User: My target is ClpS, the ATP-dependent Clp protease adapter protein from Campylobacterota, and my binder is a nanobody.

Target: MSNEIEIELNEDLEVEEPKKYNVFLLNDDYSTMDFVIDVLVKVFRKTNSEAETIMLNIHNNGKGLCGVYSFEIASTKVAQVKTMSREKGFPLKAVMEEE

Starting design: QVQLVESGGGLVRTGGSLRLSCAASGSITNFFMWKWYRQAPGLQREWIATILFSPGVKYASSVEGRFTGSRENEETVYLYLNNLEPEDTAVYYCEVETLGKPETYWGQGTQVTVSS

The predicted pose of the binder on its target:
Amino acid sequence: MSNEIEIELNEDLEVEEPKKYNVFLLNDDYSTMDFVIDVLVKVFRKTNSEAETIMLNIHNNGKGLCGVYSFEIASTKVAQVKTMSREKGFPLKAVMEEE
Amino acid sequence: QVQLVESGGGLVRTGGSLRLSCAASGSITNFFMWKWYRQAPGLQREWIATILFSPGVKYASSVEGRFTGSRENEETVYLYLNNLEPEDTAVYYCEVETLGKPETYWGQGTQVTVSS
């Protein structure tokens, strides 16, 4: 009986790149500028200059892109915004959508 | 209902200084972008400053270096008028825009008169 070792190169084996998700803060009528800044700095780690740009986008377009993350990190960011908003009594929301 | 009240105007000699205030009151406080304008007799309203939280205040070239804007808190901004000249004579207006809905509020104005 013979043993044959066959080495097969499989170029069809691909590692699917994990999907990325955009996280937006949504416009609302009640959240204060100072609260939105606090969220952008604490949750999204933005500088004041970056936060200004994002808030201009919220003001002008109804939403501002805060970052692009893996599903798990994006979900965590959305939950953190929800928690901070509830604690401070503001209706600020984040949403995530596939890139 | 939001009300804006400008104050701090008055009569001052050339080279003098004033501090204008703009205070908002009412049921909502999601103010984002504050602007100062002025209107001299017979002229159109002129934009002079825009106040955001960073990187500071944007100024019209006619006032840059002489006027300084600042934000005191969510409901109050200032405009410091230095080295005043007779051509700075005008009614000064404050305007604020909310972060979310693009509602604009403005006040009655405060008179600044610069004498020779």

How does this design sit on the target?

Model: Numbering runs sequentially along each chain, without an antibody scheme. The binder's Phe32 (CDR1), Phe53 (CDR2) and Leu99 (CDR3) cover a largely hydrophobic helical patch that includes target Met33, Ile37, Met55, Leu56 and His59. Around it, binder Asn30 hydrogen-bonds to the target's loop backbone at Asp29, binder Glu97 bonds to target His59, and framework Arg71 forms a salt bridge with target Asp34. All structures and binding effects here are computed rather than measured, and may be mistaken.

User: Does N30D with F53I improve, impair or maintain binding?

Model: It likely impairs it. The mutant has no reliable pose, so any explanation is inference: aspartate may be repelled by the target's acidic loop, and isoleucine may cover target Met33 and Ile37 less well than a ring.

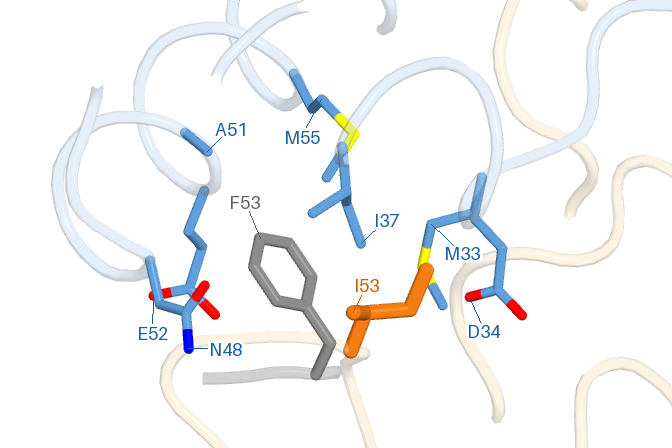
F53I laid onto the earlier pose, with the old side chain gray, the new one orange, and target residues including Met33, Ile37 and Met55 blue. Each close-up shows one of several predicted models, with close polar atoms joined by dashes; the text follows the consensus of the predictions, so the two can differ.

User: Could F32L with F53Y weaken the interaction?

Model: Yes, it likely does, so the starting design remains the current lead. Both original rings touch target Met33 and Met55. Altering them may disturb that packing, but the mutant's placement is uncertain.

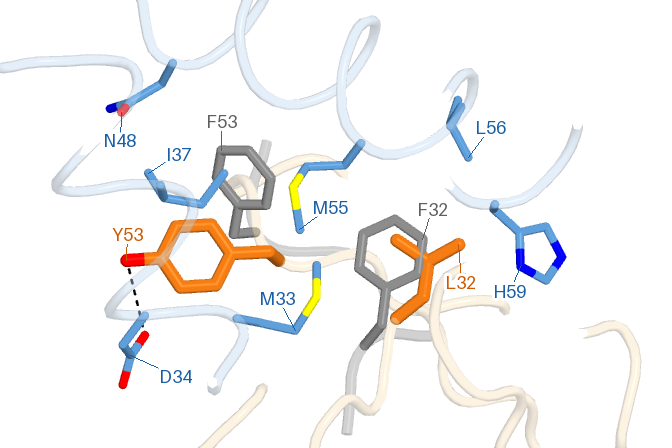
F32L and F53Y beside target Met33, Asp34 and Met55.

User: How does S54L with P55E stack up against the current lead?

Model: It is predicted to come out ahead, and both substitutions carry forward. In CDR2, Ser54 only grazes the target, whereas Leu54 rests against target Ile37, Asn48 and Glu52. Both new residues bond through their backbones to Glu52. These gains may outweigh placing binder Glu55 near that like charge.

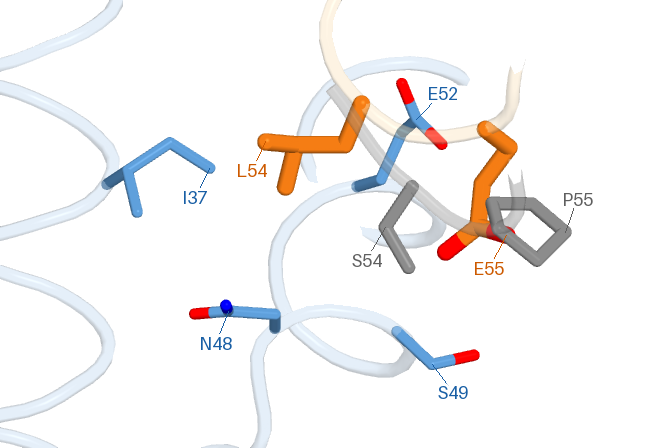
S54L and P55E beside target Ile37, Asn48 and Glu52.

User: Does F32Y with L52Q lose or gain affinity?

Model: It is expected to lose a great deal, and no dependable pose emerges. Binder Phe32 lies against target Met33, Met55, Leu56 and His59, and binder Leu52 against target Glu52. Burying new polar groups there may be costly.

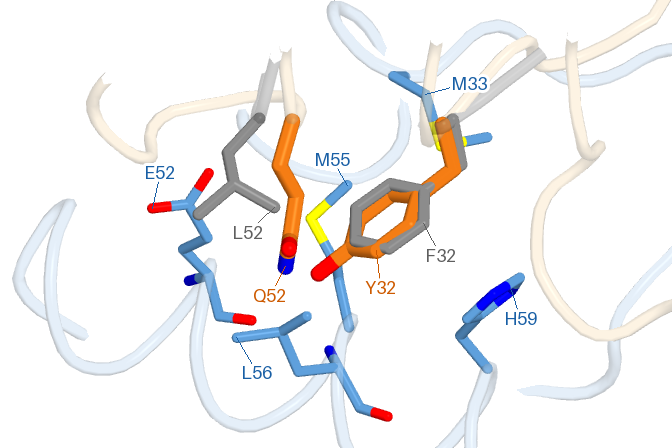
F32Y and L52Q laid onto the earlier pose, near target Met33, Glu52 and Leu56.

User: Is it fair to say F53Q with L99V outperforms the current lead?

Model: No, it is predicted to underperform badly. The new contacts are uncertain, but glutamine removes a ring from target Met33 and Ile37, and the shorter valine may struggle to reach target Ile58 and His59.

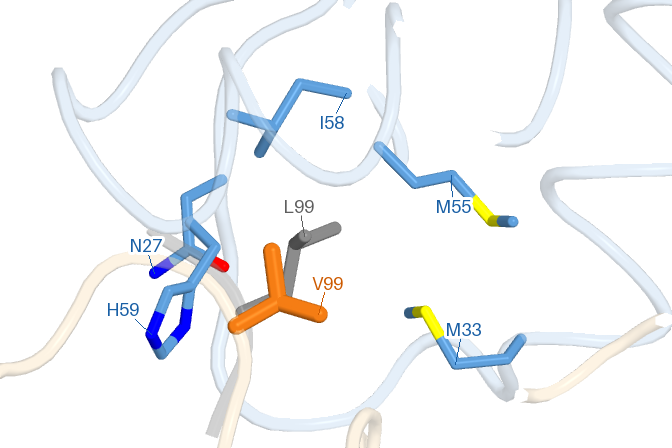
L99V beside target Met55, Ile58 and His59.

User: Is E55D with G100E tolerated without loss of affinity?

Model: No, predicted affinity falls sharply, with no convincing pose. Aspartate keeps a negative charge near target Glu52, while glutamate adds bulk and charge where CDR3's Gly100 skims target Asn27, Ile58 and His59. Crowding or repulsion is plausible.

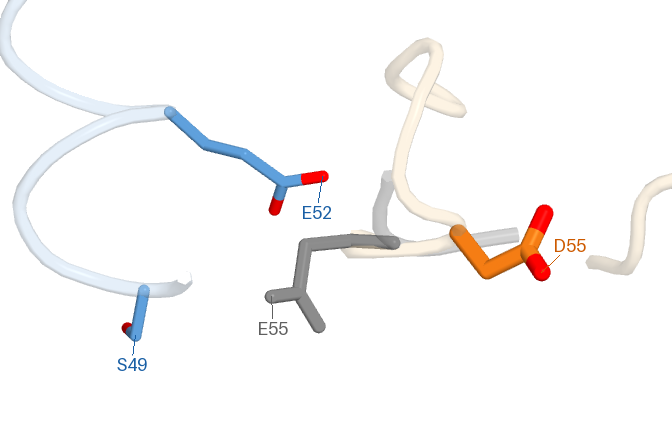
E55D beside target Ser49 and Glu52.

User: Estimate what N30R with F53Y does to binding.

Model: It likely improves it greatly, making this the current lead. Like the asparagine, binder Arg30 bonds to target Asn27 and Asp28, but it also reaches target Tyr30 and the Ser31 backbone. Binder Tyr53 retains its packing against target Met33 and Ile37 and adds a hydrogen bond to Asp34. Neither substitution earns sole credit, though the result hints that F32L was the liability in the earlier F53Y mutant.

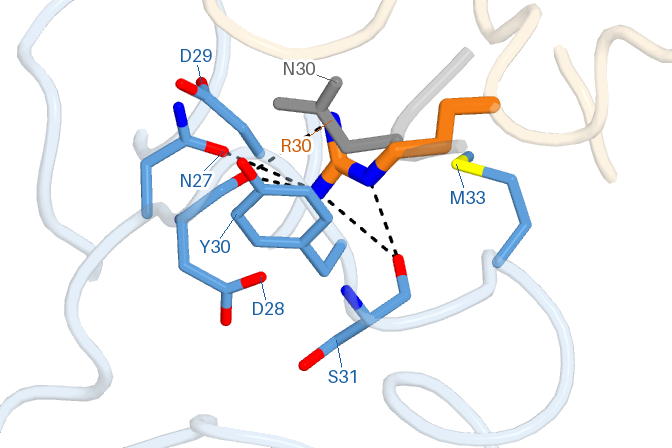
N30R beside the target loop from Asn27 to Ser31.

User: Could L54V with E97M weaken the interaction?

Model: Yes, it probably does. Valine keeps leucine's target partners, but methionine loses the hydrogen bond from CDR3's Glu97 to target His59 and finds no stable replacement. That loss is the likelier cause.

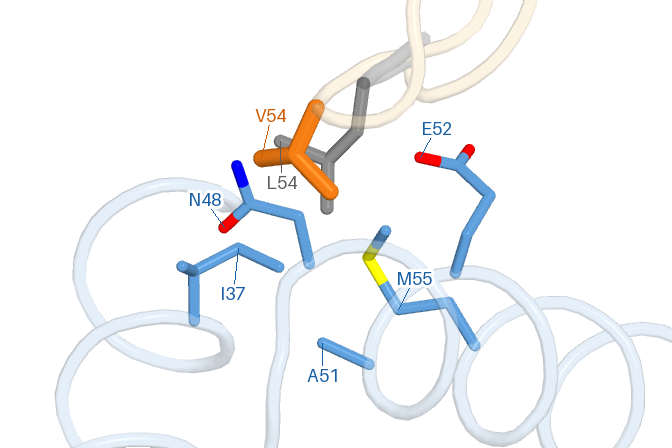
L54V beside target Ile37, Asn48 and Glu52.

User: How does R30Q with G100F compare with the current lead?

Model: It falls behind in predicted binding. Binder Phe100 gains packing, including against target Val36 and Ile58, but binder Gln30 leaves the loop for target Met33 and Asp34. The salt bridge from binder Lys101 to target Asp29 also disappears. The added packing apparently cannot compensate.

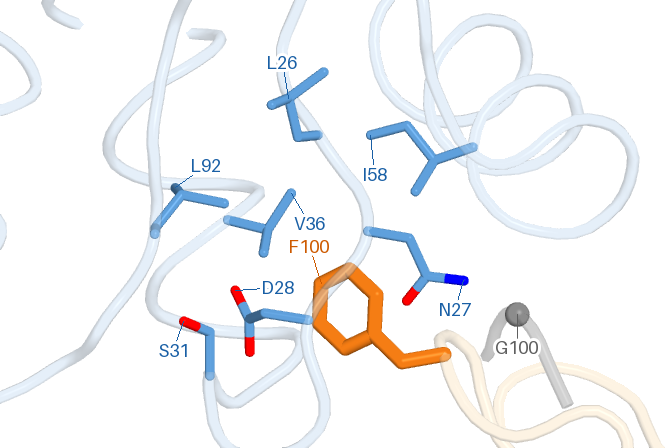
G100F beside target Asn27, Val36 and Ile58.

User: Tell me whether L54R with G100H loses or gains affinity.

Model: It likely loses heavily, and cannot be placed with confidence. Arginine puts a charge where leucine meets the target's hydrophobic Ile37, and histidine may crowd the spot where glycine's backbone bonds to target His59.

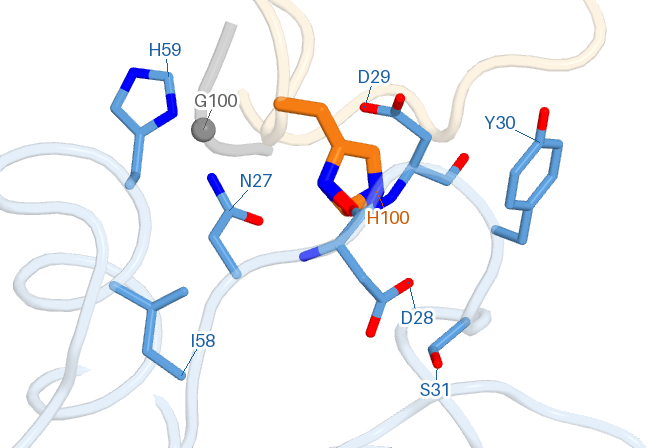
G100H beside target Asn27, Ile58 and His59.

User: Does T29I with R30S outperform the current lead?

Model: No, its modelled binding is far weaker. In CDR1, Ile29 gains contact with target Asp29, and Ser30 still bonds to the loop backbone. However, arginine's bonds to target Asn27 and Asp28 vanish, as does binder Lys101's salt bridge, suggesting that a long, positive side chain suits this acidic loop better.

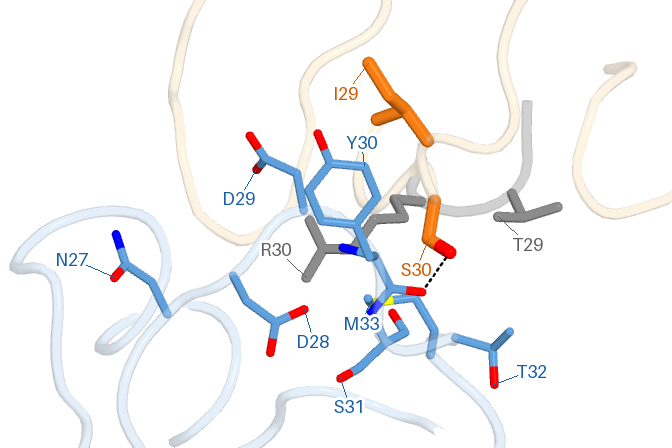
T29I and R30S beside target Asp29, Tyr30 and Ser31.

User: Is Y53F with E55W tolerated?

Model: No, a large affinity loss is expected. Phenylalanine lacks the hydroxyl to bond with target Asp34, and tryptophan may disrupt the backbone's approach to target Glu52. Without a trustworthy pose, both ideas are tentative.

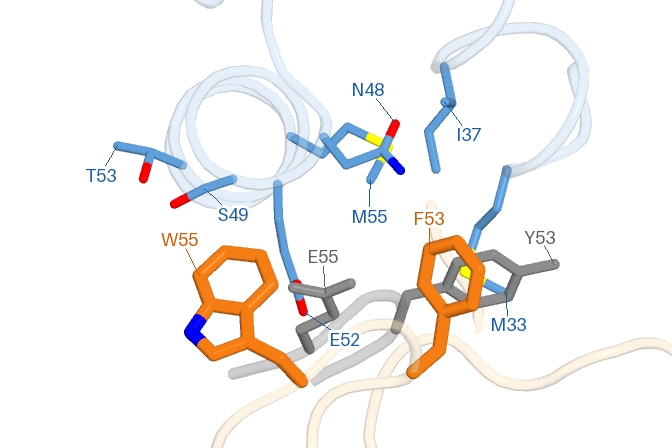
Y53F and E55W beside target Met33, Ile37 and Glu52.

User: Does Y53F with L54H improve, impair or maintain binding?

Model: It likely impairs it. Binder His54 gains a hydrogen bond to target Asn48, but tyrosine's bond to target Asp34 goes, along with both positions' backbone bonds to target Glu52. That appears to be a poor trade.

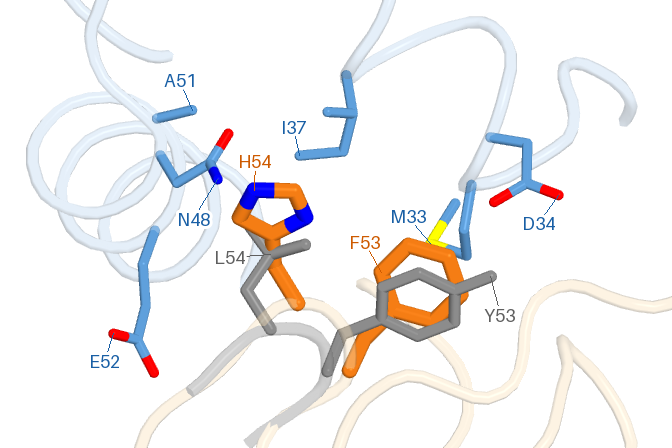
Y53F and L54H beside target Asp34, Asn48 and Glu52.

User: Could L99W with P102K weaken the interaction?

Model: Unlikely; it is predicted to strengthen it greatly, and this mutant becomes the current lead. In CDR3, Trp99 keeps leucine's contacts with target Met33, Ile58 and His59, adds Val36 and Met55, and bonds to the Ser31 backbone. The large indole plausibly fills the hydrophobic patch while supplying a hydrogen-bond donor. Binder Lys102 also meets target His59, where proline has no lasting contact, although binder Arg30 gives up some loop contacts.

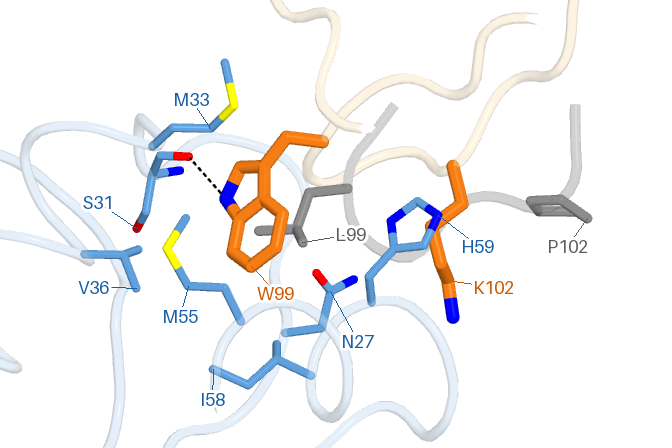
L99W and P102K beside target Ser31, Val36 and His59.

User: How does I28T with W99F stack up?

Model: It is predicted to trail the current lead. Binder position 28 makes no stable target contact either way. Phe99 loses tryptophan's contact with target Val36 and its bond to Ser31, suggesting that aromaticity alone is insufficient.

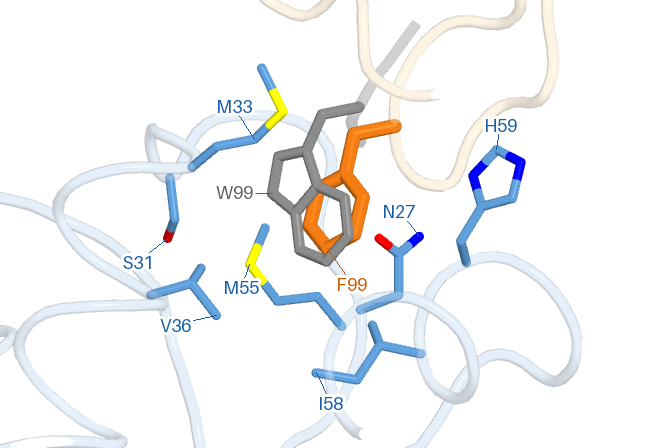
W99F beside target Ser31, Val36 and Met55.

User: Does E55K with G100V lose or gain affinity?

Model: It likely loses affinity. Despite its complementary charge, binder Lys55 only brushes target Glu52, forfeiting glutamate's hydrogen bonds there and at Ser49. Binder Val100 loses glycine's backbone bond to target Asn27. Backbone fit may matter more here than charge pairing.

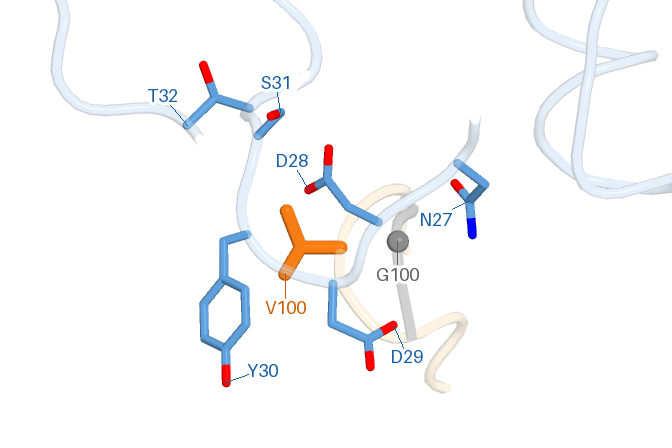
G100V beside the target loop from Asn27 to Thr32.

User: Would you say Y53N with G56N outperforms the current lead?

Model: No, it is expected to underperform. In CDR2, Asn56 keeps glycine's backbone bond to target Glu52 and adds bonds to Ser49 and Glu52. Binder Asn53, however, loses tyrosine's packing against target Ile37 and its bond to Asp34, which seems to cost more.

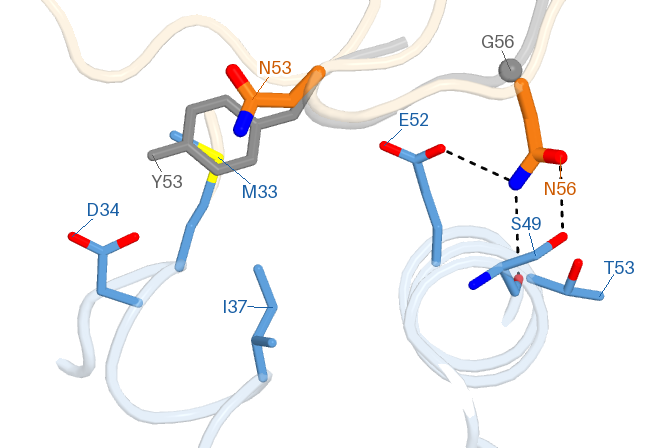
Y53N and G56N beside target Asp34, Ile37, Ser49 and Glu52.

User: Which design is best overall, and what does this target want?

Model: The best carries N30R, F53Y, S54L, P55E, L99W and P102K. It has a confidently modelled interface and is predicted to bind far better than the start.

Final design: QVQLVESGGGLVRTGGSLRLSCAASGSITRFFMWKWYRQAPGLQREWIATILYLEGVKYASSVEGRFTGSRENEETVYLYLNNLEPEDTAVYYCEVETWGKKETYWGQGTQVTVSS

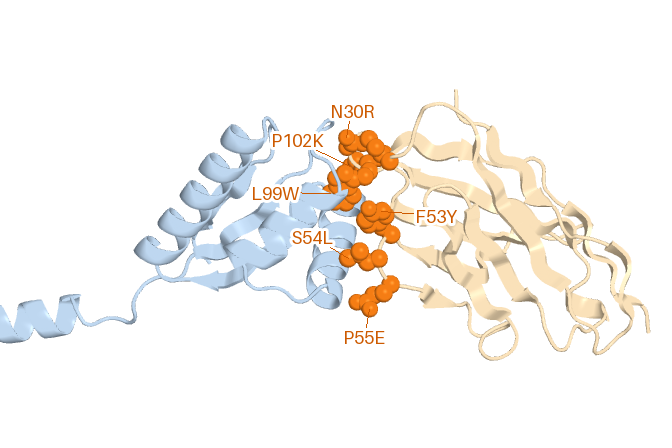
The final complex, with the target pale blue, the binder pale orange and the substituted side chains as orange spheres.

The predictions favor a hydrophobic core of binder Phe32, Tyr53, Leu54 and Trp99 over the target's helices, with tyrosine and tryptophan also bonding to target Asp34 and Ser31. At the rim, they favor the binder's long, positive Arg30 against the acidic loop, its Glu97 and Lys102 at target His59, and a CDR2 backbone that bonds to target Glu52.

They disfavor shrinking the core rings, adding polarity at binder positions 32, 52 or 54, and replacing binder Glu55 or Gly100. Because every mutant pairs two substitutions, these preferences for individual positions remain inferences.